# Reshaping a nanobody against a Fusarium TUDOR domain protein

The surface that the starting nanobody covered combined a hydrophobic patch, a neighboring loop bearing two lysines, and part of the N-terminal tail. It belongs to the target, a hypervirulence associated TUDOR domain-containing protein from Fusarium, of which this sequence may be a single domain. All structures and outcomes here were computed, and none was measured.

Target: MSSDEATNNFVFSNDEDRPHVDRADTIPPFFVGDKVKVLLSDGSTEGPYLVASVIPPDRCTLCHPGNHKKAKDGAVIEMAVLEAA

Starting nanobody: QVQLQESGGGLVQAGSSLRLACAATGSVSNIATFGWYRQAPGKQRGMVAIINSGGSAEYADSVKGRFTISRDNAKNTVYLQMNSLKPEDTATYYCHALVYDEDDEYYLFYNYWGQGTQVTVSS

Predicted structure:
Amino acid sequence: MSSDEATNNFVFSNDEDRPHVDRADTIPPFFVGDKVKVLLSDGSTEGPYLVASVIPPDRCTLCHPGNHKKAKDGAVIEMAVLEAA
Amino acid sequence: QVQLQESGGGLVQAGSSLRLACAATGSVSNIATFGWYRQAPGKQRGMVAIINSGGSAEYADSVKGRFTISRDNAKNTVYLQMNSLKPEDTATYYCHALVYDEDDEYYLFYNYWGQGTQVTVSS
């Protein structure tokens, strides 16, 4: 498999439902490949994006779904402003 | 290239514990996610647990409260502590690593798998 084709194959768990956080009062943990929206200060959302890298403890970068192009020119985003899409 | 080597599998009785380990070698600087997956005969491979570079973990419902994933980033090693084992946990367990890279415009992702280690839980 060429390296170009490898960039389109995320390994995600799809065999079991992920737990719903019914009483979510914390910043959800995110993994590379998670689909997210950015919560804006006016209460609206922007997205969807994929989490492209995780910068411990609570930051990440984003890419566009489908082609993995860098979103926001590779800006580092606080996970606190993300929600699952 | 990343190479993954699992260890720690075996035959145990129900109620016992096992600890799996998986050491990553090669180009290991950018392992975004480690995971443990398992496959029983006649079933598809399924996620057991995943852990990101920050130490946050997610688990399949069937193992929550019994299994714990952890990683040692300095050793590029991921562990799976398996407690209160049940016959239903019998499977080949595979280590997985998602490696991150990038160029000027795109992120690049690569999947690597171990050879698997057998866990057999007798009743």

Residues are numbered sequentially along each chain, without an antibody numbering scheme. The binder's CDR2 lay around target F31, while its CDR3 reached across target V32, A52 and S53 to the loop from N67 to K70. CDR3 and two framework residues also touched the tail. Each mutant was built from the current lead, initially the starting nanobody, and compared with it. All substitutions are in the binder.

## Y to E at position 106

Glutamate at this CDR3 position was predicted to destabilize the complex severely. Y106 had packed against target N67 and K69, and the mutant could not be placed reliably. A negative charge might seem attractive beside a lysine, but it apparently could not replace the ring's broad packing surface.

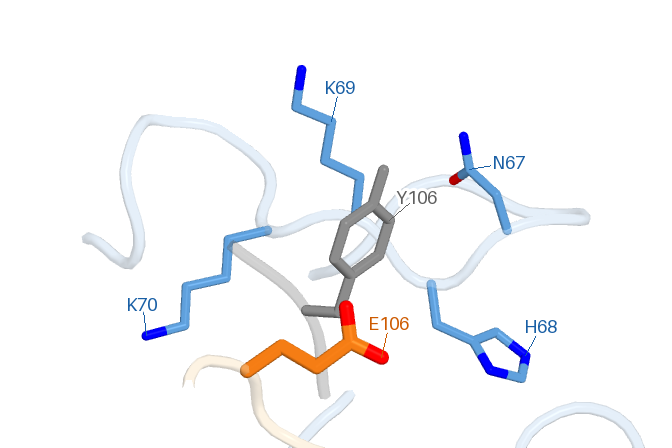
Y to E at position 106, overlaid on the earlier pose near target N67, H68, K69 and K70, with the old side chain gray, the new one orange and target residues blue. These views use one predicted model apiece and draw its polar contacts as dashes; only those that persist from model to model count as bonds in the text.

## Y to N at 106, Y to W at 107, L to Y at 108, Y to H at 110

This CDR3 mutant ranked far worse. Besides the contacts of Y106, it put at risk those of Y107, which packed on target A52, C63 and K70 and hydrogen-bonded to T61 and the H68 backbone. Binder L108 and Y110 had touched the tail. No dependable pose emerged, and the blame cannot be divided.

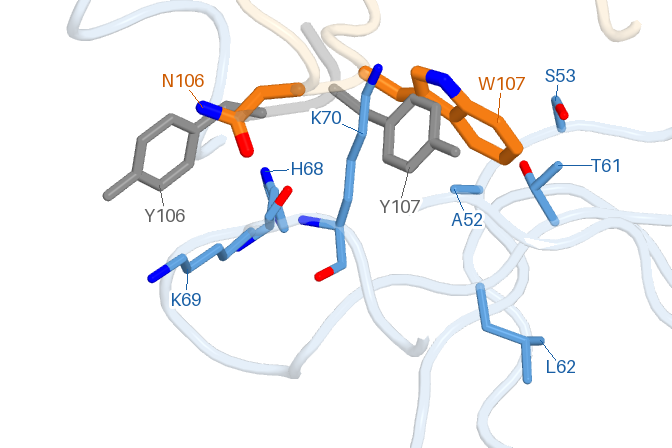
Y to W at 107 and Y to N at 106, overlaid on the earlier pose near target A52, T61, H68 and K69.

## L to G at position 98

Predicted affinity was much lower with glycine here, and the binding geometry became uncertain. L98 in CDR3 had rested on target V32. Glycine removes that hydrophobic side chain and loosens the backbone, either of which could explain the loss.

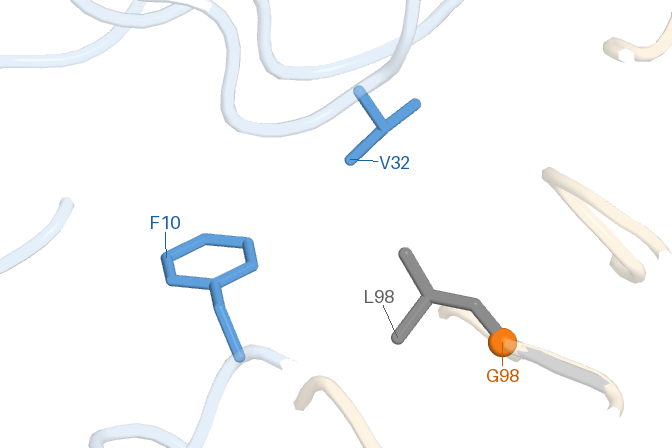
L to G at position 98, overlaid on the earlier pose beside target F10 and V32.

## N to F at 52, E to V at 58, E to Q at 105

Together these came out far behind in the prediction, with no trustworthy pose. In CDR2, N52 had hydrogen-bonded to the target F30 backbone and E58 had formed a salt bridge with target R18, interactions that phenylalanine and valine side chains cannot make. E105 in CDR3 had bonded to target K70 through its backbone, which glutamine could in principle preserve.

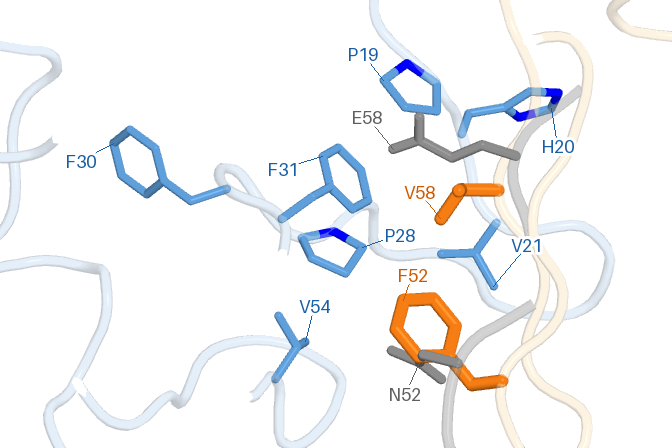
E to V at 58 and N to F at 52, with target P19, F30 and F31.

## E to R at position 58

Reversing this charge was predicted to stabilize the complex greatly, and the mutant became the current lead. E58 had paired with target R18 and packed on F31. R58 kept the F31 contact, added packing on target P19, hydrogen-bonded to the P29 backbone and formed a salt bridge with D34. Arginine's long stem and multiple hydrogen-bond donors probably let it serve several partners at once. An existing salt bridge need not be the best one available.

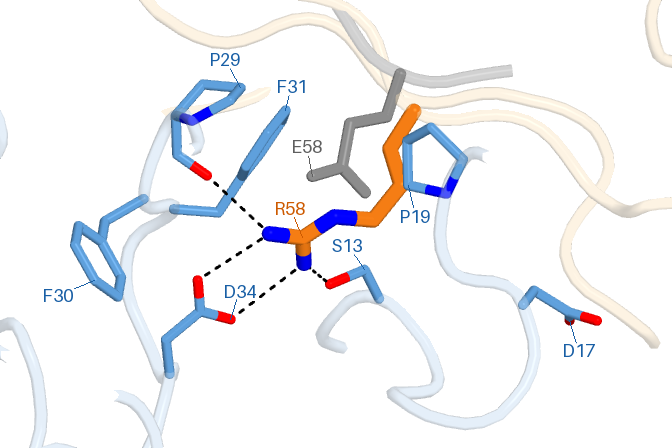
E to R at position 58, with target P19, P29, F31 and D34.

## H to Y at 96, F to L at 109, N to D at 111

These CDR3 substitutions ranked much worse. F109 had packed on target F10, V32, A52 and H68, whereas leucine reached only V32. Y96 lost histidine's contact with target V11, and D111 merely grazed the tail where asparagine had made backbone hydrogen bonds. Binder Y106 gained target H68, but other tail contacts disappeared. Both the smaller side chain at 109 and the weakened hold on the tail may have contributed.

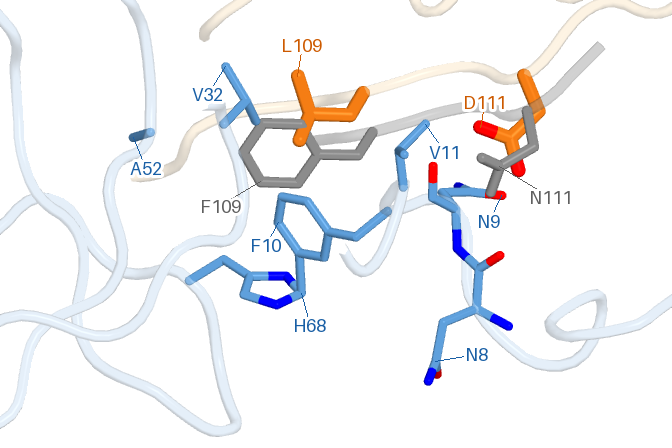
F to L at 109 and N to D at 111, with target N9, F10, V11, V32 and H68.

## Y to W at 106, F to I at 109, Y to K at 112

The mutant fell far behind in the prediction and had no well-defined pose. It replaced three CDR3 rings: Y106 at the target's lysine loop, F109 at the hydrophobic patch, and Y112 against target S3 and D4. Keeping position 106 aromatic and 109 hydrophobic was not enough in this combination.

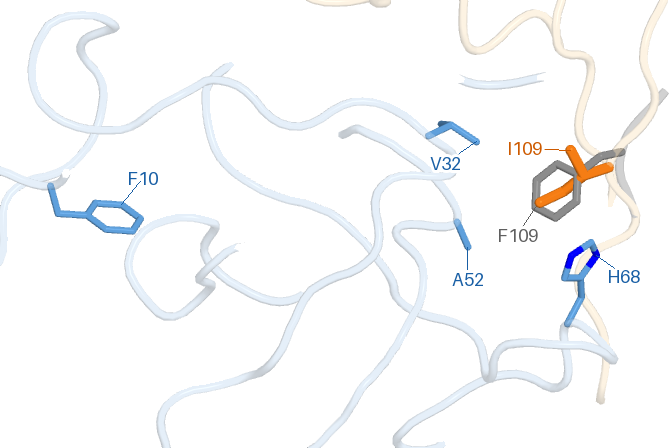
F to I at position 109, overlaid on the earlier pose among target F10, V32, A52 and H68.

## T to I at 33, S to N at 56, Y to L at 100

Predicted affinity was higher, and all three substitutions were carried forward. In CDR1, I33 packed on target F31, which threonine had only brushed. N56 in CDR2 kept serine's contact with target P29 and added F31. L100 in CDR3 retained target A52 and S53 and added V32.

Binder F109 also gained target C63, while binder N52 lost its hydrogen bond and H96 and Y112 each lost a tail contact. Fuller coverage of the hydrophobic patch plausibly outweighed those losses, though no single substitution can take the credit.

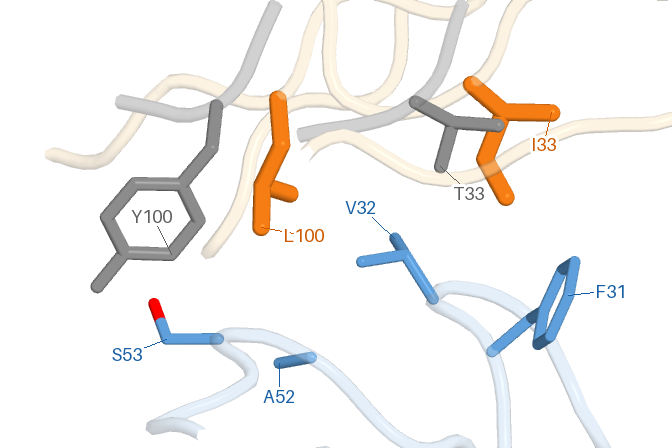
Y to L at 100 and T to I at 33, with target F31, V32, A52 and S53.

## A to N at 32, R to N at 58, D to Y at 103, Y to L at 107

This set was predicted to be strongly destabilizing, and its placement was unreliable. It put a polar group where binder A32 had touched target V32, removed the charge that paired with target D34, and took away the ring and hydroxyl of Y107. Binder D103 had bonded to target K70 through its backbone, so its role in the loss is less clear.

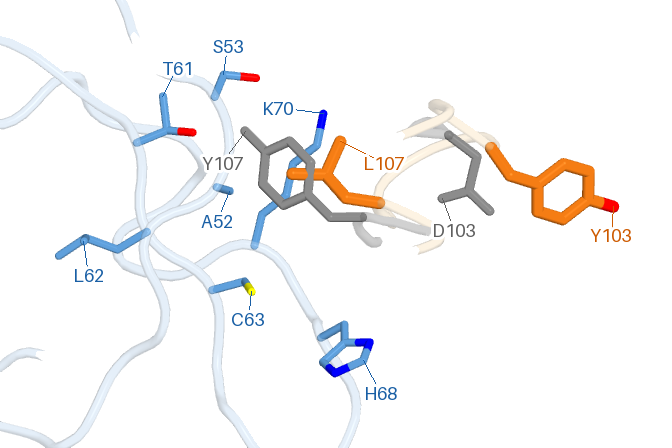
Y to L at 107 and D to Y at 103, overlaid on the earlier pose near target A52, T61, C63 and K70.

## N to Y at 52, A to I at 57, Y to R at 107

The combination ranked far below the current lead and yielded no credible pose. Two larger CDR2 side chains may have crowded target F31. Arginine at 107 also brought a positive charge to a site bordered by target K70, which may have been unfavorable.

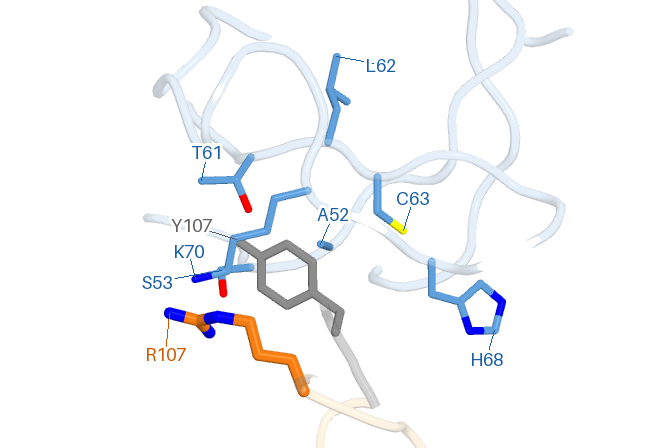
Y to R at position 107, overlaid on the earlier pose near target A52, T61, C63 and K70.

## Y to N at position 107

Asparagine alone gave much lower predicted affinity, leaving the pose unresolved. It can form hydrogen bonds, but is probably too short to reach target T61 while packing on A52, C63 and K70 as tyrosine had.

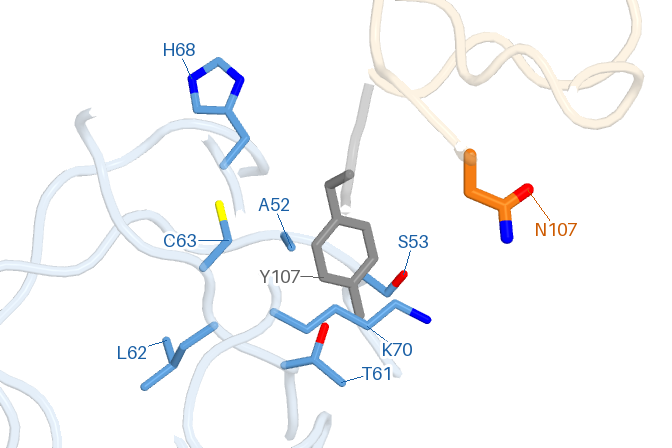
Y to N at position 107, overlaid on the earlier pose near target A52, T61, C63 and K70.

## V to T at 28, F to M at 34, S to T at 53, A to T at 57

This mutant came out ahead in the prediction and became the current lead. Binder positions 28 and 34 in CDR1 and 53 in CDR2 had no persistent target contact before or after, and T57, like alanine, only skimmed target F31. The pose shifted, perhaps through changes in loop shape, but the contacts do not explain the gain.

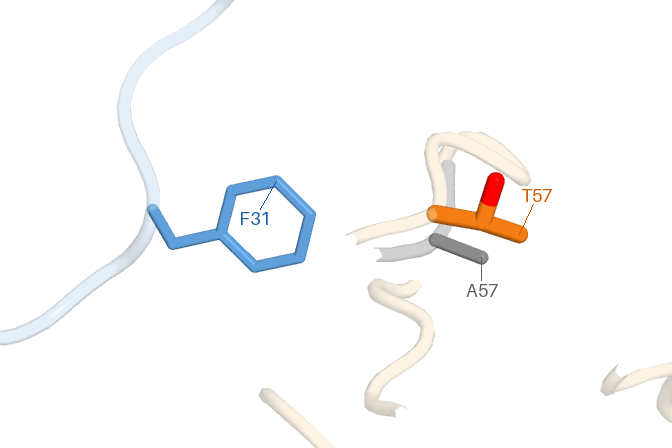
A to T at position 57, beside target F31.

## T to V at position 57

With valine, predicted affinity was essentially unchanged, so threonine stayed. The two have similar shapes and both made only glancing contact with target F31, suggesting that the hydroxyl mattered little.

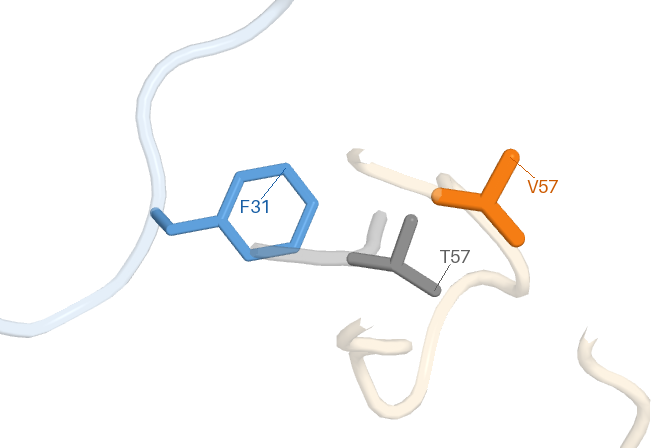
T to V at position 57, beside target F31.

## L to F at position 100

Phenylalanine ranked worse. It kept target A52 and S53 but lost leucine's contact with V32. As the pose shifted, binder A32 also left target V32, binder F109 traded target C63 for A52, and binder Y107 gained packing on target T61. The earlier tyrosine at 100 had missed target V32 too, so a branched aliphatic side chain seems to fit here better than a ring.

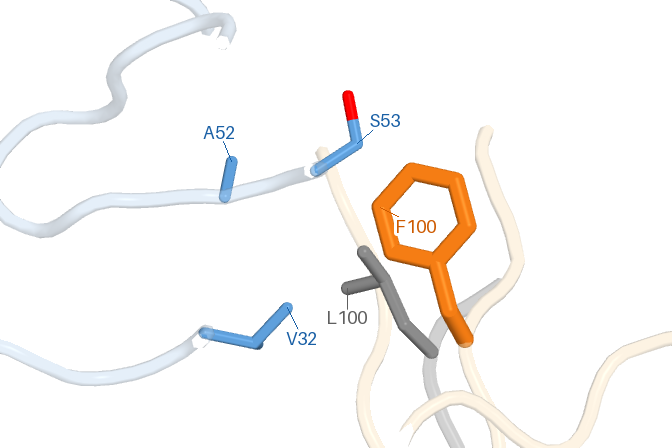
L to F at position 100, with target V32, A52 and S53.

## Y to L at position 107

On its own, leucine was predicted to destabilize the complex substantially. It preserved the packing on target A52, C63 and K70 and the backbone bond to H68, but lost the hydrogen bond to T61. The pose moved: binder E105 gained packing and a salt bridge with target K69, while binder L100 lost target V32 and binder E102 and D103 each lost a contact with target K70. Since asparagine had also ranked poorly, the site probably needs tyrosine's combination of ring and well-placed hydroxyl.

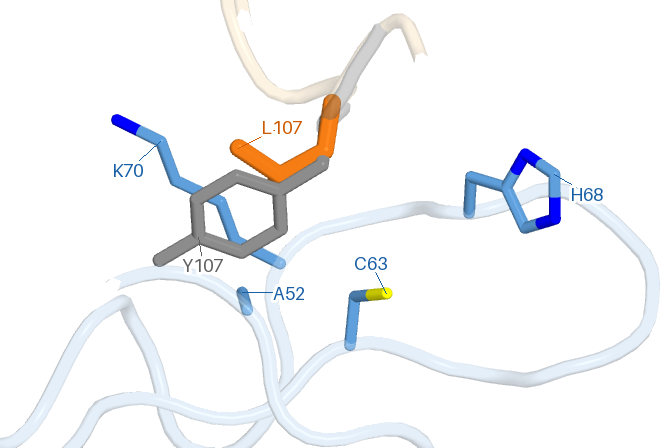
Y to L at position 107, with the old binder overlaid on the new pose near target A52, C63, H68 and K70.

## I to G at 50, N to L at 52, Y to P at 106, Y to K at 107

Predicted affinity dropped sharply, and no convincing complex formed in the model. Binder I50 and N52 had both packed on target F31, while the two tyrosines had held the lysine loop. Both areas were disturbed at once, and proline may also have bent the CDR3 backbone.

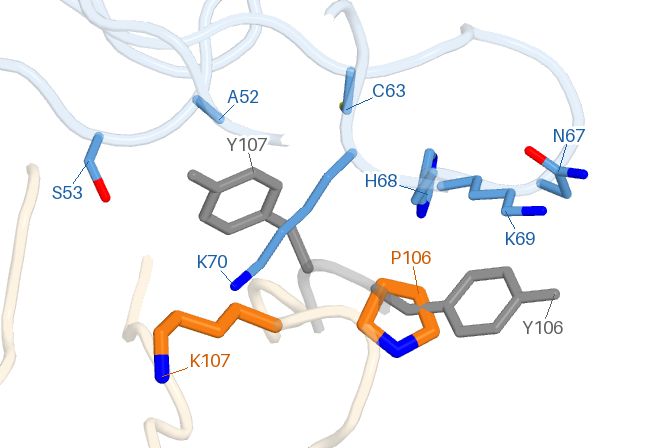
Y to K at 107 and Y to P at 106, overlaid on the earlier pose near target A52, C63, N67 and K69.

## S to G at 29, N to I at 56, R to D at 58, Y to D at 106

These substitutions ranked far worse, without a settled pose. Aspartate at 58 would face target D34 with a like charge, and at 106 it resembled the glutamate that had fared badly alone. Binder N56 had packed on target P29 and F31, while binder S29 had no lasting contact. Their separate effects are unknown.

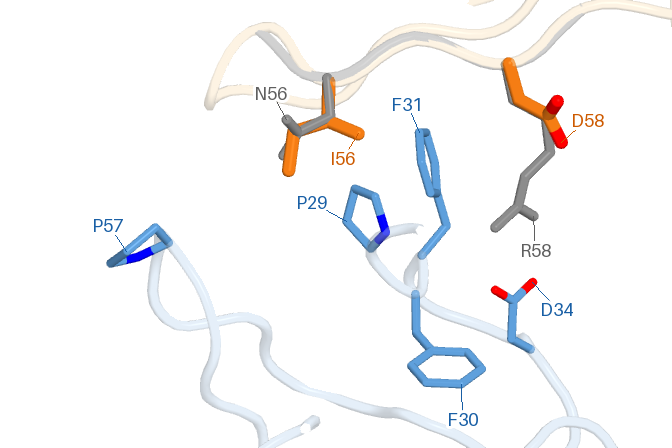
R to D at 58 and N to I at 56, overlaid on the earlier pose near target P29, F31 and D34.

## T to S at 57, L to Q at 100, E to P at 102

This mutant came out far behind in the prediction. Polar Q100 lost target V32 and scarcely reached A52 and S53, and P102 gave up glutamate's packing and salt bridge with target K70. S57 remained marginal at target F31. In the shifted pose, binder Y106 gained target H68 and binder F109 gained target A52, apparently too little to offset the losses at 100 and 102.

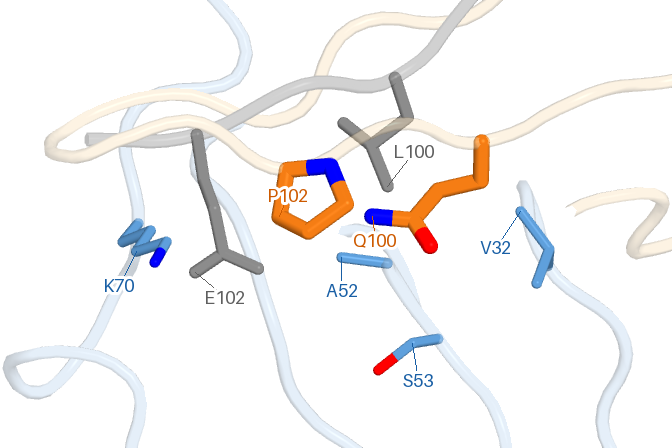
L to Q at 100 and E to P at 102, with target V32, A52, S53 and K70.

## The final design and what the target favors

The best design was the lead that combined R58, then I33, N56 and L100, then T28, M34, T53 and T57. It ranked far better than the starting nanobody, and its interface was predicted with confidence.

Final nanobody: QVQLQESGGGLVQAGSSLRLACAATGSTSNIAIMGWYRQAPGKQRGMVAIINTGGNTRYADSVKGRFTISRDNAKNTVYLQMNSLKPEDTATYYCHALVLDEDDEYYLFYNYWGQGTQVTVSS

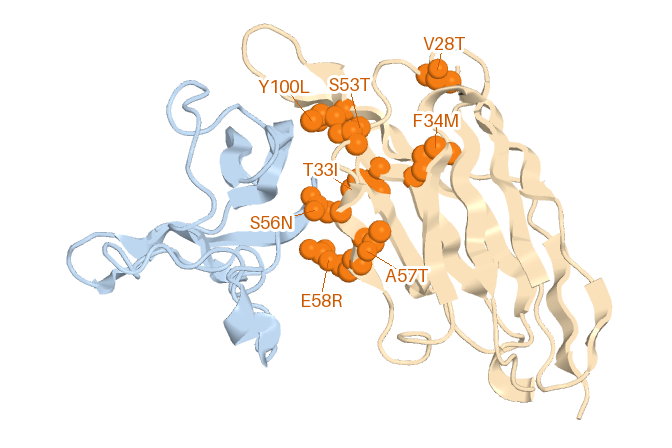
The final complex, with the target pale blue, the binder pale orange and side chains that differ from the start shown as orange spheres.

The predictions favor close packing over target F31 and V32. Binder I33, I50, N52 and N56 surrounded the former, while binder A32, I33, L98, L100 and F109 covered the latter. Position 98 appears to need its hydrophobic side chain, and position 100 preferred leucine to phenylalanine. Keeping F109 looks prudent, although it was only changed in combinations. At 58, the predictions favor arginine, which paired with target D34 and bonded to the target P29 backbone.

Along the target's lysine loop, they favor tyrosines at binder positions 106 and 107, the latter both packing and hydrogen-bonding to target T61. Binder E102 supplied a salt bridge to target K70, supported by backbone bonds from binder D103 and E105. Position 57 accepted threonine or valine, and the final interface did without the original tail contacts.

The predictions argue against glycine at 98, acidic residues at 58 or 106, and replacements for Y107 that offer only packing or only polarity.